# A nanobody against prefoldin subunit 2

Our target is prefoldin subunit 2 from Rhodotorula: MSSGKSKALTEQEIGVQVRQRQSELQSLVQKLTDLERDAEEHALVLETLQEASKTEPDRKCFRLVGGVLVERTVKDVAPQLESQFEQIKSLLETLTSQYKTKEASFAQWQRDNNVVIRQR

Our starting nanobody, numbered sequentially along its chain: QVKLQESGGGLVQPGGSLRLSCASSVPLSSFLTMGWYRQAPGKQRELVAGITTYRPPEYADSVKGRFTISRDDAKNTVFLQMNSLTTEDTAVYYCNARAYENYKRVDYWGQGTQVTVSS

Structure prediction before any mutation:
Amino acid sequence: MSSGKSKALTEQEIGVQVRQRQSELQSLVQKLTDLERDAEEHALVLETLQEASKTEPDRKCFRLVGGVLVERTVKDVAPQLESQFEQIKSLLETLTSQYKTKEASFAQWQRDNNVVIRQR
Amino acid sequence: QVKLQESGGGLVQPGGSLRLSCASSVPLSSFLTMGWYRQAPGKQRELVAGITTYRPPEYADSVKGRFTISRDDAKNTVFLQMNSLTTEDTAVYYCNARAYENYKRVDYWGQGTQVTVSS
């Protein structure tokens, strides 16, 4: 399979590295996709709650907490959801930066090792 | 203030090609997604192609294989390469970008660029 005579990676080592690096990128894509869905769901709910908070801040609403419906008011729930949204947005930014870094590292590694990966 | 400016539209014969550009006044990293939409007379605006930082581009079935969306983050520009054009591709093409602002998803639109495919 390989001769192992130099500092250069063997064909088998290149294959393992390609698989590992692609898997890491795919894992980040899945996390980012899930977080985007979560952010969109929060934004939809918040649009309604922010409008209601201006006009009916004491309006009753219910949250599902551990399988139990808990009565809250709009003014109590809206800040909690806003905080959760900011956490999701912050994580999206962090993971996008990690994705860009890993993608650039993979591209550089491919150039350094004369690796060409065919597109699907 | 976010501004999107399209360019590259015009008159072209069937079978021809055009490349649309969309310059953003802010870095493309400010957006979740960017894309191209089009609106033909009497029809609703429809998605043509979409792009993010980390997912493969998406295309409407009617343009898949003929159109290619790409982005250049250093130039704050998104492109749409349109090949093998037909008269059915005649429309105003709009650049779109999506971001979150004040906990809401917000769409930004350019003014549009006319593409006319005619003999």

Every structure and every effect on binding here came from computer prediction, not measurement.

## CDR3 and its neighbours

We began with Y103→W/K104→R in the binder's CDR3, and predicted binding was stronger. The tyrosine had lain against target L46, E82, F85 and E86, hydrogen-bonding to E86. The larger tryptophan kept L46 and F85 but reached toward E47 and Q50, while R104 found no lasting partner. Either mutation could have mattered, and both entered the baseline, our best design so far.

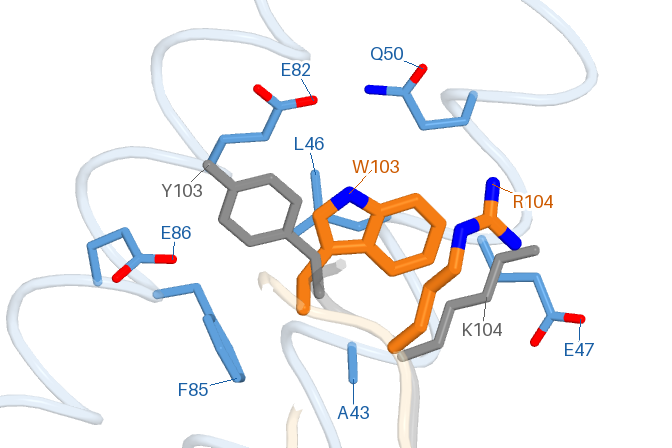
Y103→W/K104→R near target L46, E47, Q50 and F85, with old side chains gray, new ones orange and target residues blue. Throughout, dashed lines are the polar contacts of just the one model drawn; the text goes by what most predictions agree on, which may be fewer bonds.

Next came Y100→D/N102→F, which the calculation strongly disfavored. Binder Y100 had rested on target A39 and F85 and hydrogen-bonded to the E40 backbone, whereas N102 only grazed the surface. The mutant could not be placed reliably, but exchanging a ring for an acid beside E40 plausibly cost nonpolar contact and added repulsion.

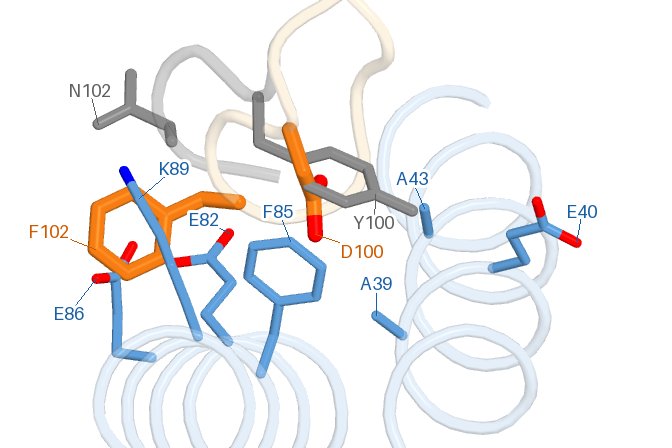
Y100→D/N102→F laid onto the baseline pose, near target A39, E40, F85 and E86.

With Y54→E/Y100→S, predicted binding was much weaker. In CDR2, Y54 had covered target V29, L32 and Y99 and hydrogen-bonded to E36. Again no dependable complex emerged. Glutamate probably suited that greasy patch poorly, and serine was too small to replace the Y100 ring.

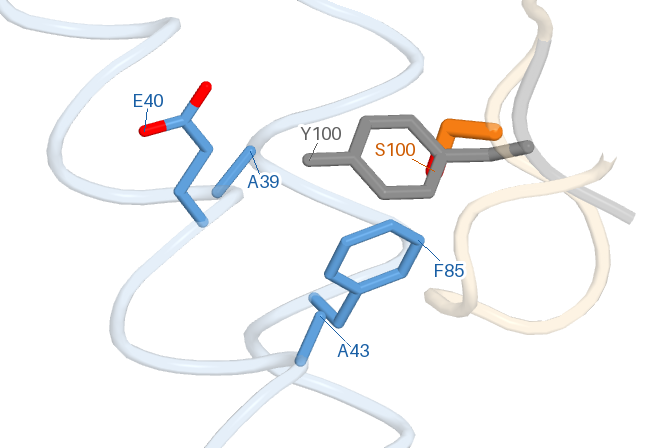
Y100→S laid onto the baseline pose, near target A39, E40, A43 and F85.

N102→S/W103→Y was predicted to be harmless, with no gain, so the baseline stayed. Serine remained peripheral, and tyrosine covered tryptophan's patch plus target A43. Binder R104 gained a salt bridge to E47, while Y100 lost its backbone hydrogen bond. Apparently either ring could serve at 103.

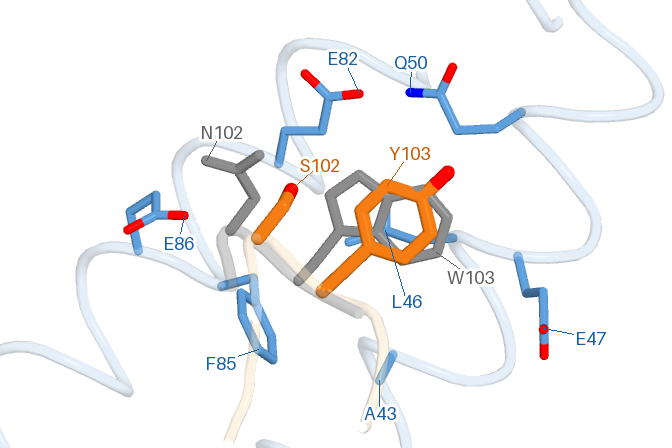
N102→S/W103→Y near target A43, L46, E47 and F85.

The calculation disfavored Y54→V/Y100→K. Valine kept target L32 and E36 but missed V29 and Y99, and lysine left A39 for A43 and a salt bridge with E82. The binder shifted, gaining hydrogen bonds to E36 but pulling its T53 off target T96 and K100. The new polar contacts seemingly did not repay the lost packing.

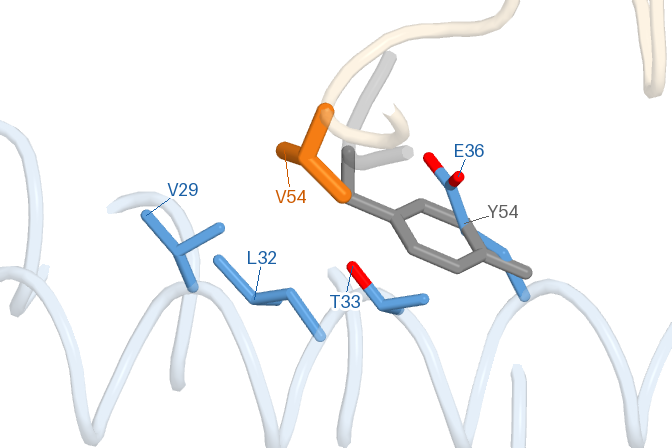
Y54→V near target V29, L32 and E36, with the old binder laid onto the new pose.

T53→V/W103→Y left predicted binding about the same, and we kept the baseline. Valine, similar in shape to threonine, retained target T96 and K100 and added Y99. Tyrosine traded E47 and Q50 for E82 and E86 but held L46 and F85, suggesting that those hydrophobic partners were what the ring needed.

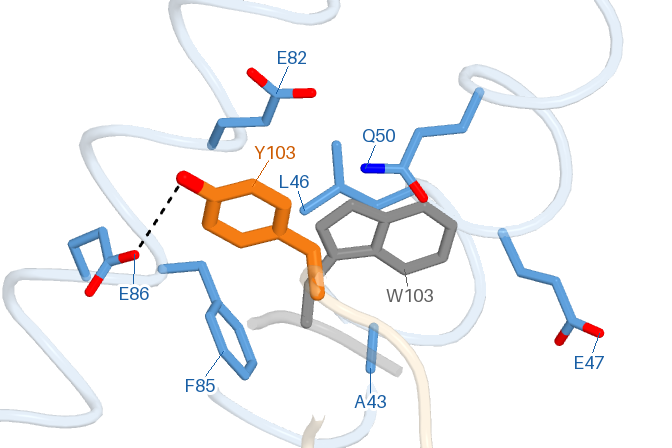
W103→Y near target L46, E82, F85 and E86.

## Around target E36 and E40

R55→H/N102→S was predicted to be helpful and became the baseline. In CDR2, arginine's salt bridge with target E36 gave way to a histidine hydrogen bond, while position 102 still only brushed F85, E86 and K89. Perhaps the compact ring fitted better, although the contacts alone did not explain the gain.

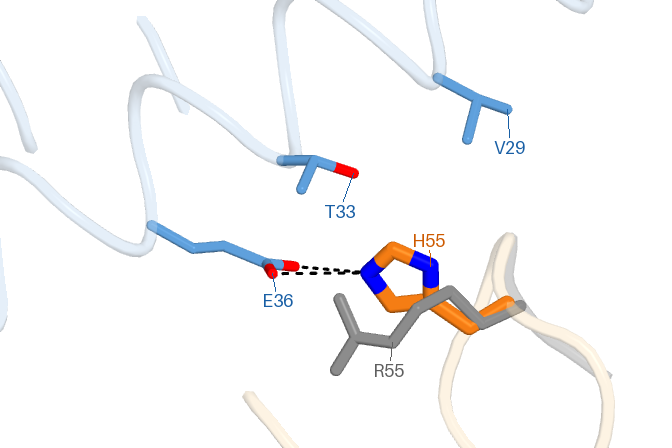
R55→H near target V29, T33 and E36.

For T53→F/H55→R, predicted binding was weaker. Phenylalanine touched the same target T96 and K100 as threonine, and arginine restored the E36 salt bridge. However, the binder's framework residue D73 lost its salt bridge to target K100. Bulk at 53, the loss of histidine, or both could have been responsible.

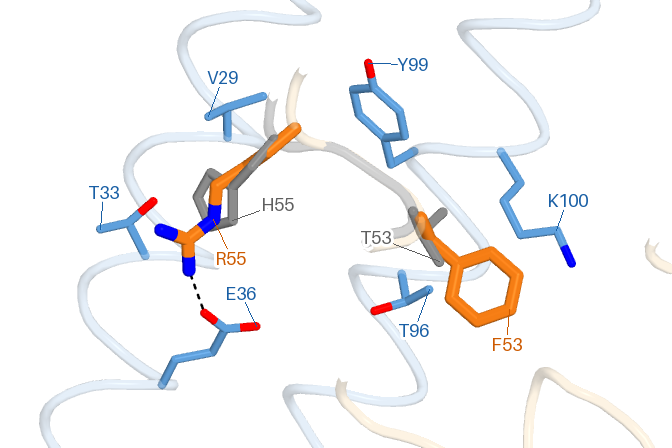
T53→F/H55→R near target E36, T96 and K100.

H55→Y/S102→N/W103→Y/R105→W was predicted to be very harmful, and no credible placement was found. The binder's N102 and Y103 had been tolerated before, so suspicion fell on the other mutations. H55 had hydrogen-bonded to target E36, and R105 had formed a salt bridge with E40 that neutral tryptophan could not reproduce.

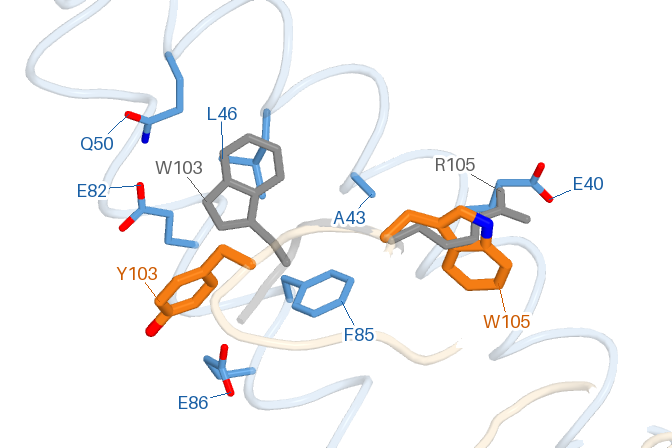
W103→Y/R105→W laid onto the baseline pose, near target E40, L46 and F85.

## CDR1 and the adjoining loops

The calculation favored S29→E/L32→R/R98→K/D107→N, and all four mutations joined the baseline. In the binder's CDR1, S29 had only skimmed target K100, and L32 had lacked a consistent partner. Now E29 formed a salt bridge with K100, and R32 with target E40. Binder Y100 added a hydrogen bond to E40, and R105 reached A43 and formed a salt bridge with E47. K98 and N107 made no persistent contact. Charge matching was a likely explanation, though no mutation was tested alone.

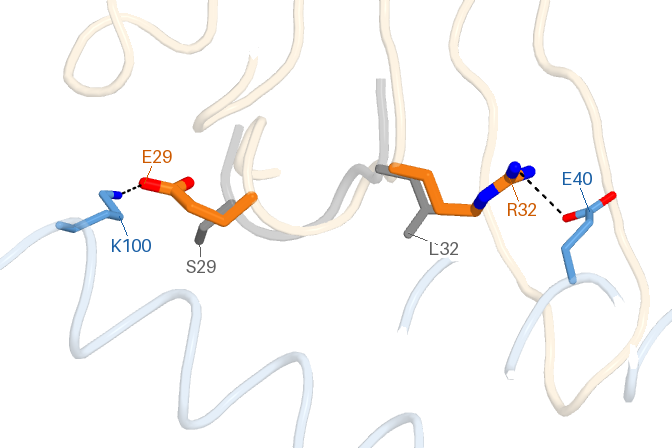
S29→E/L32→R near target K100 and E40.

With T53→I/Y54→N/Y100→F/R105→L, predicted binding fell sharply, leaving no trustworthy structure. Asparagine offered little to the hydrophobic patch under Y54, phenylalanine lacked Y100's hydroxyl, and leucine could not pair with target E40 and E47 as R105 had. Any of these losses may have contributed.

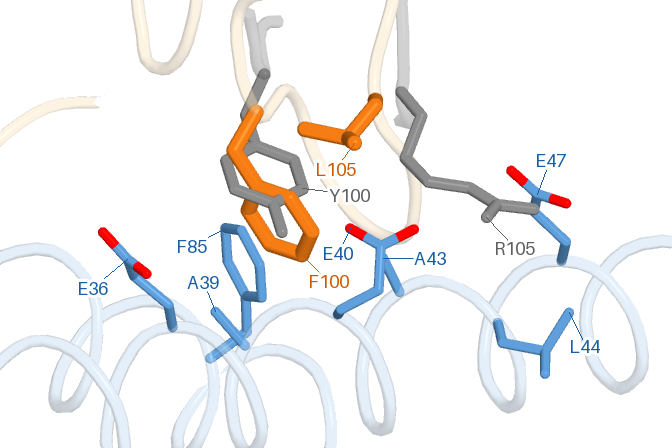
Y100→F/R105→L laid onto the baseline pose, near target A39, E40, E47 and F85.

Y54→M/R105→K was also strongly disfavored by the calculation. Methionine kept target V29, L32 and Y99 but lost E36. Lysine kept the E40 salt bridge but lost E47 and A43, and binder Y100 lost its hydrogen bond to the E40 backbone. Notice that the charge was unchanged: arginine's broader, branched tip may have mattered for spanning the glutamates.

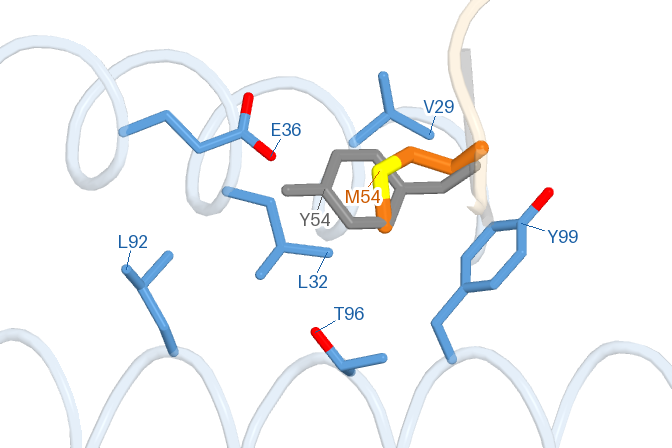
Y54→M near target V29, L32, E36 and Y99.

## CDR2 and the surrounding contacts

Predicted binding was much weaker for R32→H/Y54→W/Y100→W/S102→D. Histidine traded the salt bridge with target E40 for a hydrogen bond to E36. Both tryptophans kept their nonpolar partners but lost the tyrosines' hydrogen bonds, and D102 stayed marginal. The binder shifted, and its H55 let go of E36. The larger rings may have disturbed the polar network.

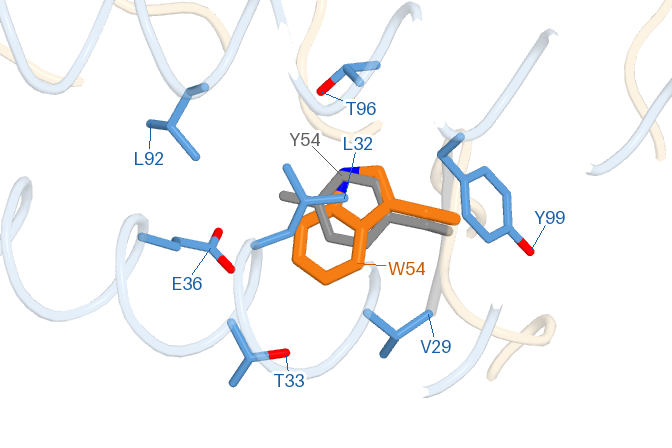
Y54→W near target V29, L32, E36 and Y99.

T53→R/S102→H was predicted to be harmful. Where threonine had nestled against target T96 and K100, arginine put a positive charge beside that lysine, and binder D73 lost its salt bridge to it. Repulsion probably outweighed the new hydrogen bonds from binder H102 to E86 and H55 to T33.

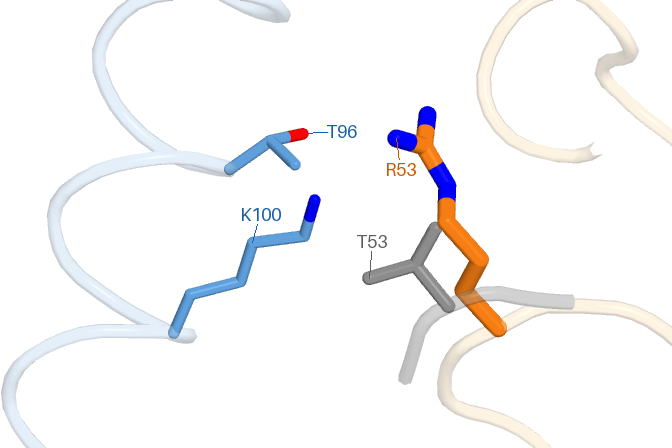
T53→R near target T96 and K100.

The calculation strongly disfavored R32→F/Y54→T/W103→T/R104→I and could not settle on a binding mode. Binder R104 had merely grazed target Q50. More likely causes were the removal of R32's charge beside E40 and the small threonines replacing rings that had covered target L32 and Y99, and L46 and F85.

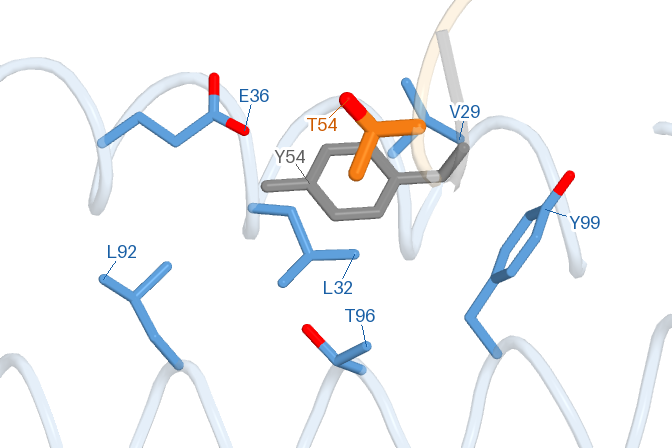
Y54→T laid onto the baseline pose, near target V29, L32, E36 and Y99.

R32→K/Y54→I made little difference to predicted binding, and the baseline stood. Lysine preserved the salt bridge with target E40. Isoleucine held target L32 and Y99 while giving up V29 and E36. So Y54's hydrogen bond appeared dispensable here, which cast more suspicion on R105→K in the earlier methionine mutant.

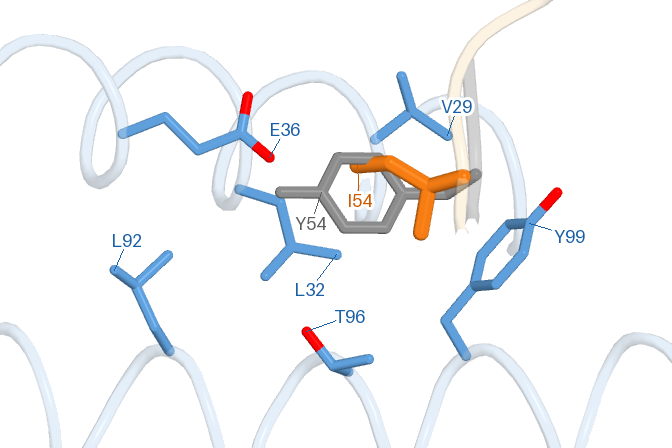
Y54→I near target V29, L32, E36 and Y99.

R32→H/T53→S/Y54→T/Y100→F gave much weaker predicted binding. The binder docked differently: H32 went to target Y99, T54 to Q22, L25 and F106, and F100 to the patch around L32 and Y99, with S53 scarcely in contact. Losing the E40 salt bridge and both tyrosines together may have unseated the original arrangement.

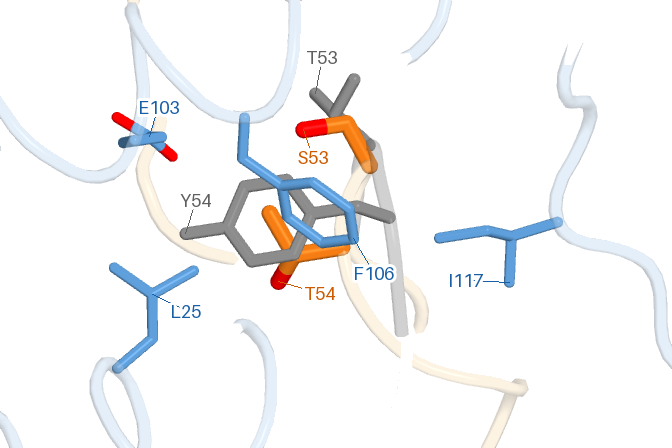
T53→S/Y54→T near target L25, E103, F106 and I117, with the old binder laid onto the new pose.

## What this target asks of a binder

The best design carried S29→E/L32→R/R55→H/R98→K/N102→S/Y103→W/K104→R/D107→N. Its predicted binding was much stronger than the start's, with moderate confidence in the modelled interface.

Its sequence was: QVKLQESGGGLVQPGGSLRLSCASSVPLESFRTMGWYRQAPGKQRELVAGITTYHPPEYADSVKGRFTISRDDAKNTVFLQMNSLTTEDTAVYYCNAKAYESWRRVNYWGQGTQVTVSS

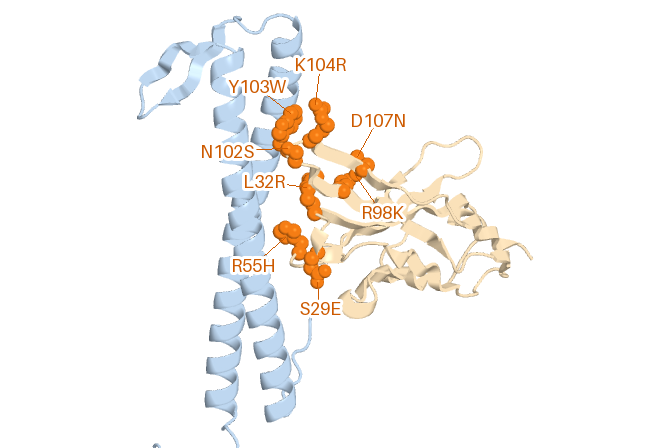
The final complex, with the target pale blue, the binder pale orange and side chains that differ from the start as orange spheres.

Because mutations always came in groups, the lessons remain inferences. The predictions favored covering the nonpolar patches on the target's helices. That meant tyrosine at binder 100 over A39, A43 and F85, also hydrogen-bonding to E40, and tryptophan or tyrosine at 103 over L46 and F85. At 54, tyrosine or isoleucine served against target L32 and Y99.

Around those patches, they favored complementary polar groups: arginine at binder 105 for target E40 and E47, arginine or lysine at 32 for E40, and histidine at 55 for E36. Binder E29 and D73 matched target K100, with a compact threonine or valine beside it at 53.

They disfavored mutants that replaced binder Y100 or R105, put small or polar residues at 54, removed the positive charge at 32, or brought bulk or positive charge to 53.